The starting design is an 87-residue minibinder against a bacterial zinc-ribbon 15 domain-containing protein. It lays its N-terminal loop and long first helix across the target's strands, while its third helix and the loop leading into it meet an adjoining, largely aromatic surface. The structures and the scores behind each outcome are computed predictions, not measurements.

Target sequence: MILFWGSKGYQKDLGHTQTAIECGHCNNVDSWEIVEIGRKFTLYWIPLFPYGKSYFVSCPICHYGKEIEKSEVESYLNY

Starting design: SNPQMPFKELIKKNQKKQDKLDKILSDITKAVAVLADTGSKDAVDDANKKIQALEDAAEESGNNAEDLKAIAKKFKKLVKAIVDAHS

Predicted complex (target, then binder):
């Protein structure tokens, strides 16, 4: 049996923060971008599905940001 | 919370974490390939040990635990199918 596996990175736009955030780098106040970054695992006969997911928020002006927890994503989107 | 940094530096740090997971996945696929070729008890034990490493990583991953456990489960089913085929 020959096993082939693959890993392909992806970036998914989850939206923007509900509340504007003051950027510590550029001092602009704006709604920040929320993104999910992960990889999709493929094995010859196993369906593609994501793994290694991480979540980030970033300033849309200077592109400085930070990593956040998955549980914080819902909070940023709604409050 | 974490201090702010350029988004591309966040990507680089995240890529290193994901490369560690990819190494675990690669080691499993190699062990399963050896098992598929040999059918030996030692190959079964090695494949299961490698799959355990993925389960251990899943326990540490938080957000990724369910996804990594799902991958581990599929590898366990594959190991069983290969063993059955060698009967």
């Amino acid at each position: 049996m020959i096993l082939f596996w693959g890993s392909k990175g992806y970036q998914k736009d989850l939206g923007h923060t509900q509340t504007a955030i003051e950027c510590g780098h550029c001092n602009n106040v704006d709604s920040w971008e929320i993104v999910e970054i992960g990889r999709k695992f493929t094995l010859y006969w196993i369906p593609l599905f994501p793994y290694g997911k991480s979540y980030f928020v970033s300033c849309p002006i200077c592109h400085y940001g930070k990593e956040i927890e998955k549980s914080e994503v819902e909070s940023y989107l709604n409050y | 919370s974490n201090p702010q940094m350029p988004f591309k530096e966040l990507i680089k740090k995240n890529q290193k974490k994901q490369d560690k997971l990819d190494k675990i996945l690669s080691d499993i696929t190699k062990a399963v390939a050896v098992l598929a070729d040999t059918g030996s008890k030692d190959a079964v034990d090695d494949a299961n040990k490698k799959i355990q490493a993925l389960e251990d990583a899943a326990e540490e991953s938080g957000n990724n635990a369910e996804d990594l456990k799902a991958i581990a489960k599929k590898f366990k089913k594959l190991v069983k199918a290969i063993v059955d085929a060698h009967s």

Each step makes one or more swaps in the template, the best design so far, and is judged against it.

What does L10D do to the binder's first helix, where the leucine rests against target F56, G65 and K66?

Result: The swap is computed to be highly unfavorable, and the model cannot place the binder reliably. A charged carboxylate is probably a poor substitute for leucine beside the target's aromatic ring.

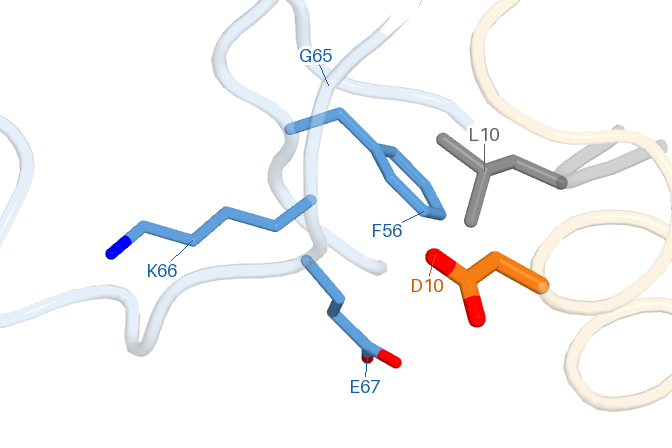
L10D near target F56, G65, K66 and E67, with the old side chain gray, the new one orange and the target's residues blue. Dashes in these pictures mark polar contacts in a single prediction; the description keeps to bonds found in a majority of the models.

How do Q4L, M5Y, N14M and Q18T fare together? Binder Q4 touches target W32 and hydrogen-bonds to G24, while M5 pairs backbones with target G65. Binder N14 bonds to target S54 beside F56, and Q18 to target R39 and G52.

Result: They score below the template. Leucine spreads over more of the target and tyrosine keeps the backbone pairing, but positions 4, 14 and 18 lose their hydrogen bonds, a plausible cost.

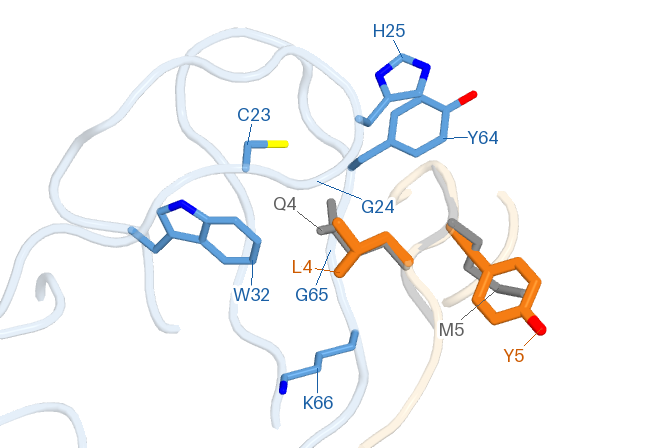
Q4L and M5Y near target G24, W32, Y64, G65 and K66.

What about L21S and D37N? Binder L21 leans on target Y51, and D37 only grazes target M1.

Result: The pair is computed to be unfavorable. Asparagine bonds to the backbone of target M1, but serine lets go of Y51. Uncovering that ring may outweigh the new bond.

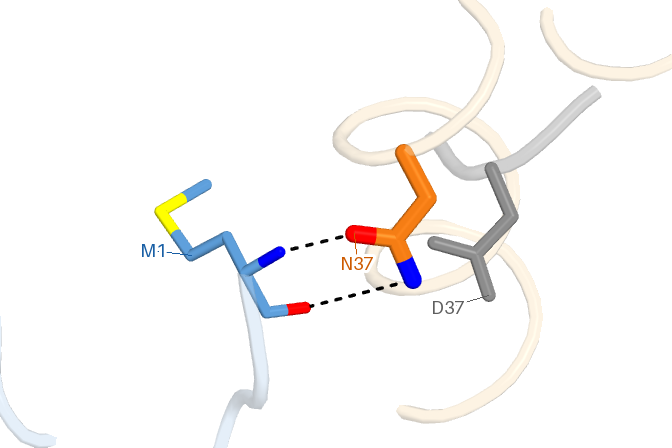
D37N beside target M1.

What happens when Q4L, at target G24 and W32, comes with D67M? Binder D67 touches target P50 and forms a salt bridge with K53.

Result: The score is essentially unchanged, so the template stays. Methionine lies along target P50, Y51 and K53, and the added nonpolar contact at both sites may offset the lost polar bonds.

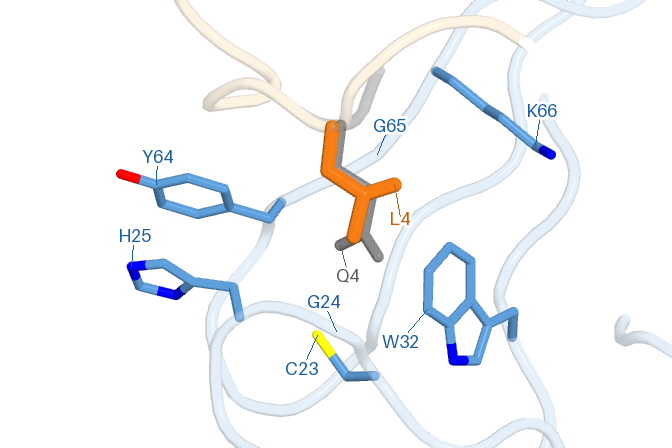
Q4L near target G24, W32, Y64, G65 and K66.

How does the binder respond to P6G and N14G? Its proline sits against target Y64, and its asparagine meets target S54 and F56.

Result: This design scores far below the template, with no trustworthy placement on the target. Glycine removes both side chains and probably loosens the loop and helix as well.

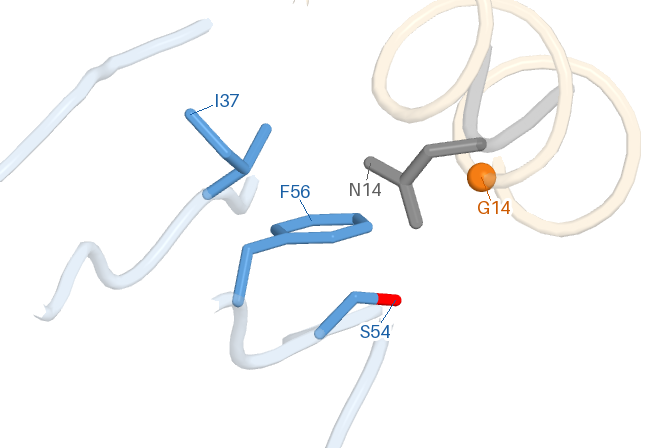
N14G near target I37, S54 and F56.

What does F7M change? Binder F7 lies on target V35, I37 and F56 and pairs backbones with H63.

Result: The swap is computed to be favorable and joins the template. Methionine keeps target F56 and the backbone bond, trading V35 and I37 for S58 and H63. Its flexible chain may fit here more easily than a rigid ring.

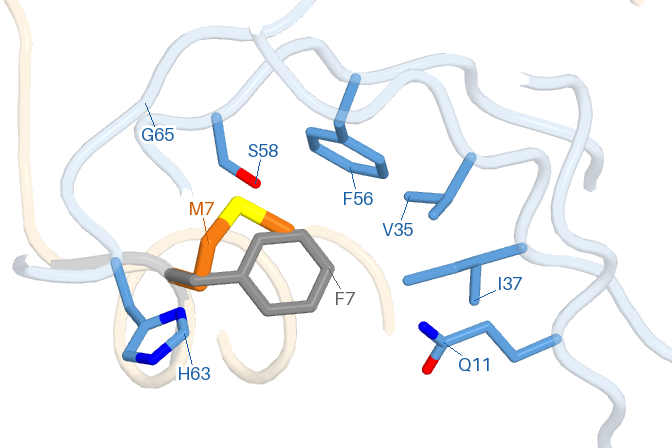
F7M among target V35, I37, F56, S58 and H63.

Next, what of I11E, Q18W and L21Y? Binder I11 touches target I37, Q18 bonds to target R39 and G52, and L21 covers target Y51.

Result: They score level with the template and are set aside. Glutamate still touches target I37, tryptophan spans I37 to R39, and tyrosine adds G52. The broader contact may be balanced by lost bonds to target R39, including binder D19's salt bridge.

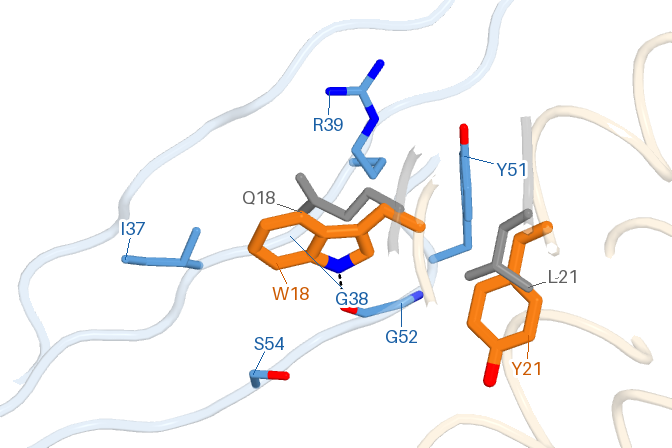
Q18W and L21Y near target I37, G38, R39, Y51 and G52.

What do I71G and K74R do in the third helix? Both original residues touch target F49, and the isoleucine also meets Y51.

Result: The pair scores above the template and is carried forward. Glycine hardly reaches the target, while arginine bonds to the backbone of target L48. Binder L25 and F75 now meet target F49, so repacking may contribute.

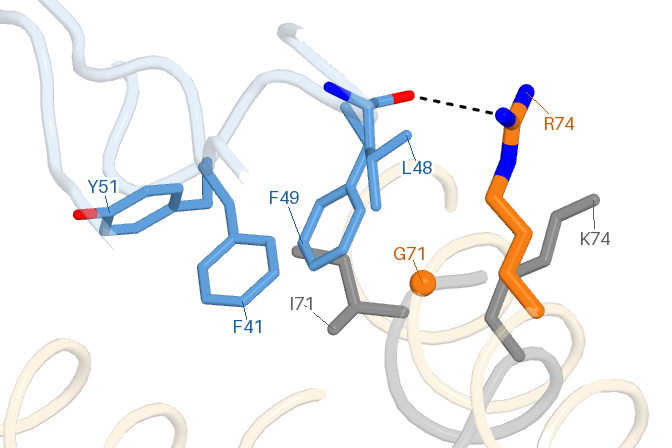
I71G and K74R near target F41, L48, F49 and Y51.

How do A33N, N64D and R74M compare? Binder A33 touches target L3, N64 bonds to the backbone of target G52 and K53, and R74 to that of L48.

Result: The set is computed to be favorable and becomes the template. Asparagine bonds to target L3's backbone and touches I2, aspartate keeps the G52 and K53 bonds, and methionine rests on L48. A firmer hold on the target's N-terminus may help, though no swap is isolated.

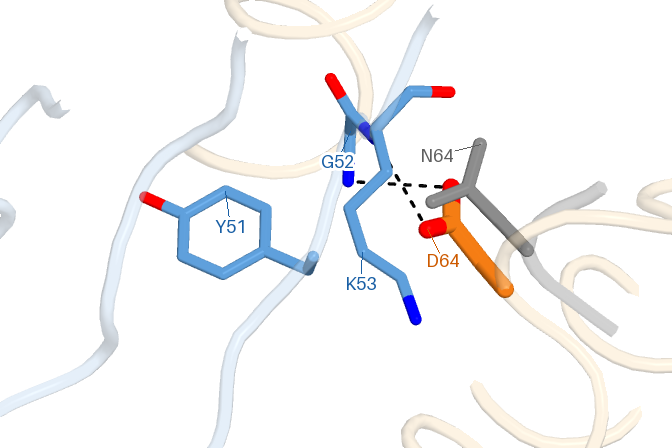
N64D beside target Y51, G52 and K53.

What follows from M7Y and N63W? Binder M7 meets target F56, S58 and H63, and N63 bonds to target K53 while touching Y55.

Result: The design falls below the template. Tyrosine bonds to target Q11 but leaves F56, and tryptophan finds no lasting partner. Either loss could be responsible.

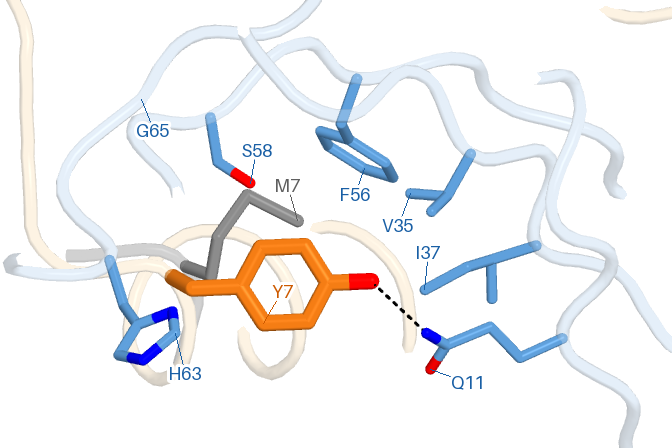
M7Y near target Q11, F56, S58 and H63.

How about M7F, L25I, N33A and N63D? Binder M7 and N63 sit as just described, L25 lies among target F41, F49 and Y51, and N33 holds target I2 and L3.

Result: The combination is computed to be unfavorable. Isoleucine keeps leucine's partners, but alanine loses its hold, and aspartate leaves target K53 and approaches the like-charged E69. Phenylalanine's return to target V35 and I37 may also cost something, given the earlier F7M step.

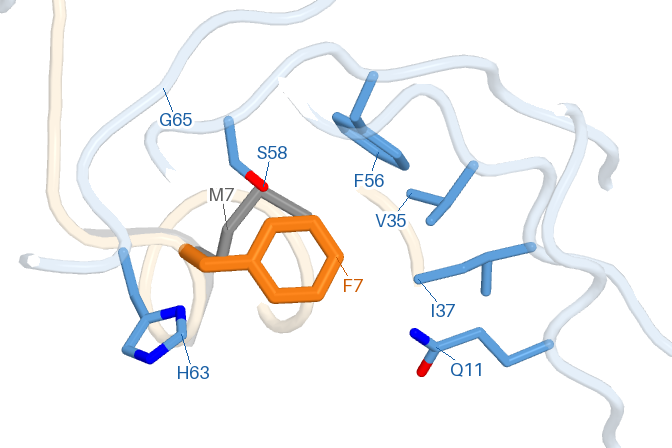
M7F among target V35, I37, F56, S58 and H63.

What does K13L do, given that this binder lysine has no regular partner on the target?

Result: The score holds steady and the swap is not kept. Leucine makes no lasting contact either, which likely explains the indifference.

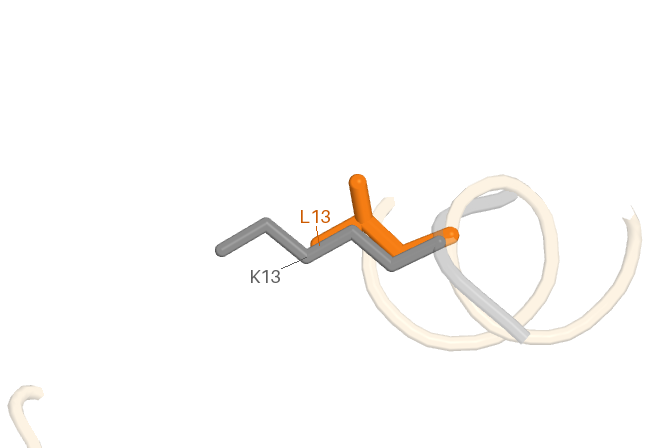
K13L, with no target residue close enough to be drawn.

What comes of N2Q, Q4L, M5I and L21I? Binder N2 meets target K66 and E67, Q4 meets target G24, W32 and Y64, M5 pairs with target G65, and L21 touches target Y51.

Result: The design ties with the template, which stays. Leucine at 4 again trades a hydrogen bond for wider contact, and the other three keep their partners, so little change is unsurprising.

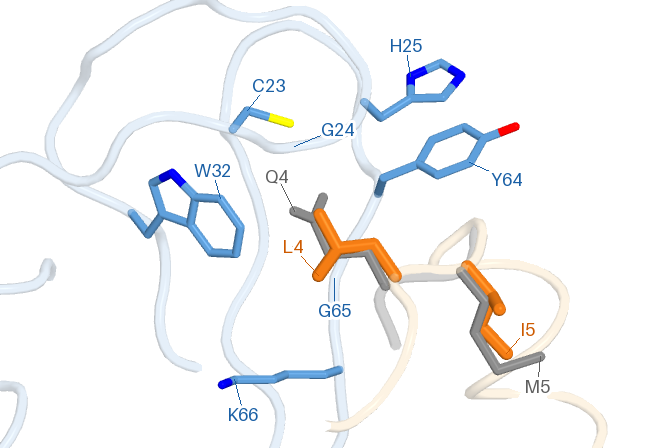
Q4L and M5I near target G24, W32, Y64, G65 and K66.

How does L10D behave alongside S26Y and T29I? Binder L10 still sits against target F56, G65 and K66, while S26 and T29 touch target W5.

Result: The trio scores below the template. Tyrosine stays on target W5 and isoleucine adds L3 and F41. Aspartate bonds to target E67's backbone but loses G65 and K66, and its earlier solo showing makes it the likely culprit.

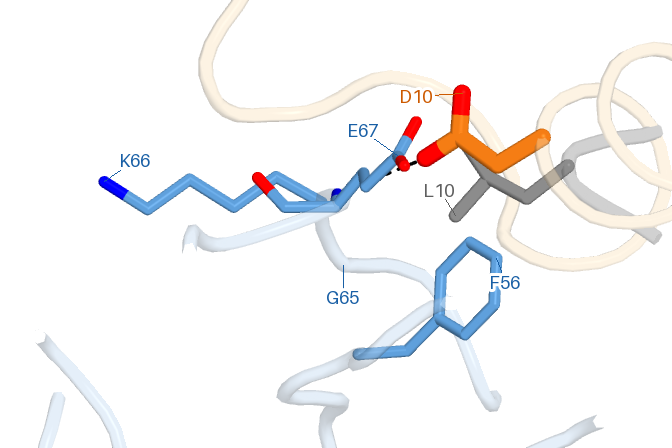
L10D near target F56, G65, K66 and E67.

What is the effect of Q4R, T29V, N33S and D67V? In the template, these binder positions engage target G24 and W32, W5, I2 and L3, and P50 and K53, respectively.

Result: The computed effect is unfavorable. Valine at 29 widens its contact and serine keeps the bond to target L3. However, arginine brings positive charge close to target K66, and valine at 67 gives up the K53 salt bridge, so electrostatics may be at fault.

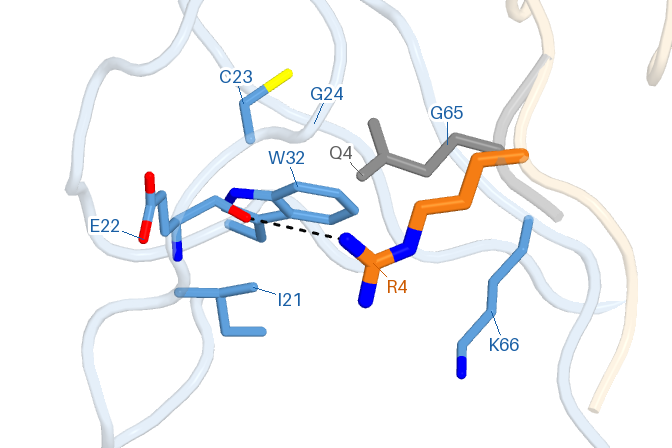
Q4R near target G24, W32, G65 and K66.

Where do Q4L, L21D and L25M land? Binder Q4 bonds to target G24, L21 covers target Y51, and L25 meets target F41, F49 and Y51.

Result: They land below the template. Methionine keeps its aromatic neighbors, and Q4L has appeared in two neutral steps. Suspicion falls on aspartate, which bonds to target G52's backbone but sets a charge against Y51.

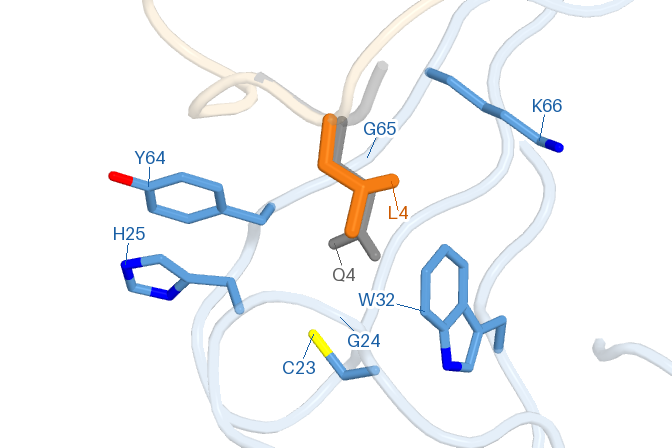
Q4L near target G24, W32, Y64, G65 and K66.

What does G71I do on its own, where the binder's glycine just brushes target F49?

Result: It is computed to be neutral, and glycine stays. Isoleucine takes up contact with target F49 as binder L25 loses it, perhaps an even exchange. Glycine therefore seems inessential in this template.

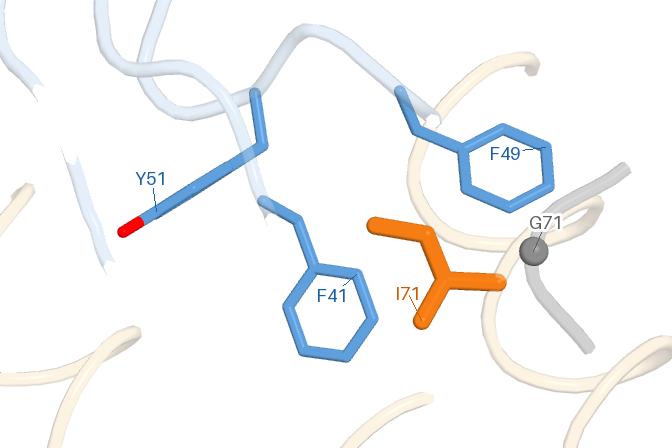
G71I near target F41, F49 and Y51.

How do M5E, I11K, L25F and A36N perform? Binder M5 pairs with target G65, I11 touches target I37, L25 meets target F41, F49 and Y51, and A36 skims target M1.

Result: They score above the template and are all kept. Glutamate retains the backbone pairing, lysine adds a bond to target Q11, and asparagine reaches target I2. Phenylalanine adds target W5 to its aromatic neighbors, an appealing fit, though the credit cannot be divided.

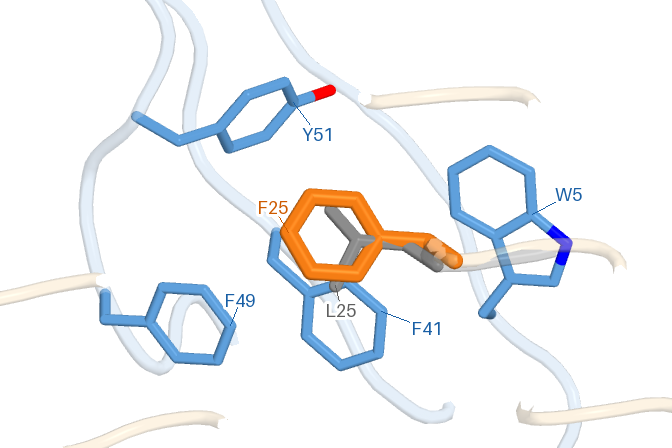
L25F among target W5, F41, F49 and Y51.

What happens with L10F, F25P and L68V? Binder L10 lies on target F56, G65 and K66, F25 sits in the target's aromatic cluster, and L68 scarcely reaches target Y51.

Result: The set is computed to be strongly unfavorable. Valine touches target Y51, and phenylalanine at 10 shifts from target G65 and K66 toward I37, S54 and E67. Proline loses target F49 and, lacking a backbone NH, probably disrupts the helix.

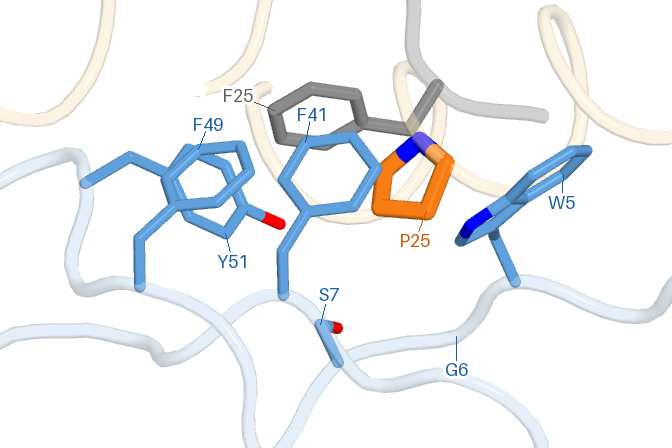
F25P near target W5, G6, F41, F49 and Y51.

The best design carries M5E, F7M, I11K, L25F, A33N, A36N, N64D, I71G and K74M. It scores far above the start, and its interface is predicted with confidence.

Final design: SNPQEPMKELKKKNQKKQDKLDKIFSDITKAVNVLNDTGSKDAVDDANKKIQALEDAAEESGNDAEDLKAGAKMFKKLVKAIVDAHS

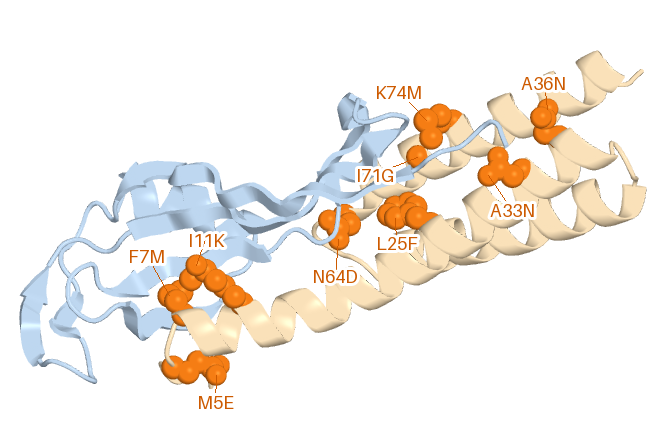
The final complex, with the target pale blue, the binder pale orange and side chains that differ from the start as orange spheres.

The predictions favor nonpolar side chains on the target's exposed rings: leucine at binder position 10 and methionine at 7 around target F56, and leucine or a similar residue at 21 on target Y51. The best design also has phenylalanine at 25 among target W5, F41, F49 and Y51, although that swap was never tested alone.

Around these, the favored designs use polar residues. Binder N14 and Q18 bond to target S54, G52 and R39, and D19 and D22 pair with R39's positive charge. Binder N33 holds the target's N-terminal backbone, while N63, D64 and D67 gather around target K53. Position 5 bonds through its backbone and accepts varied side chains, and 13 and 71 appear tolerant.

The clearest thing to avoid is aspartate at 10. Evidence from combined swaps also argues against serine or aspartate at 21, arginine at 4 near target K66, glycine at 6 and 14, and proline within the first helix.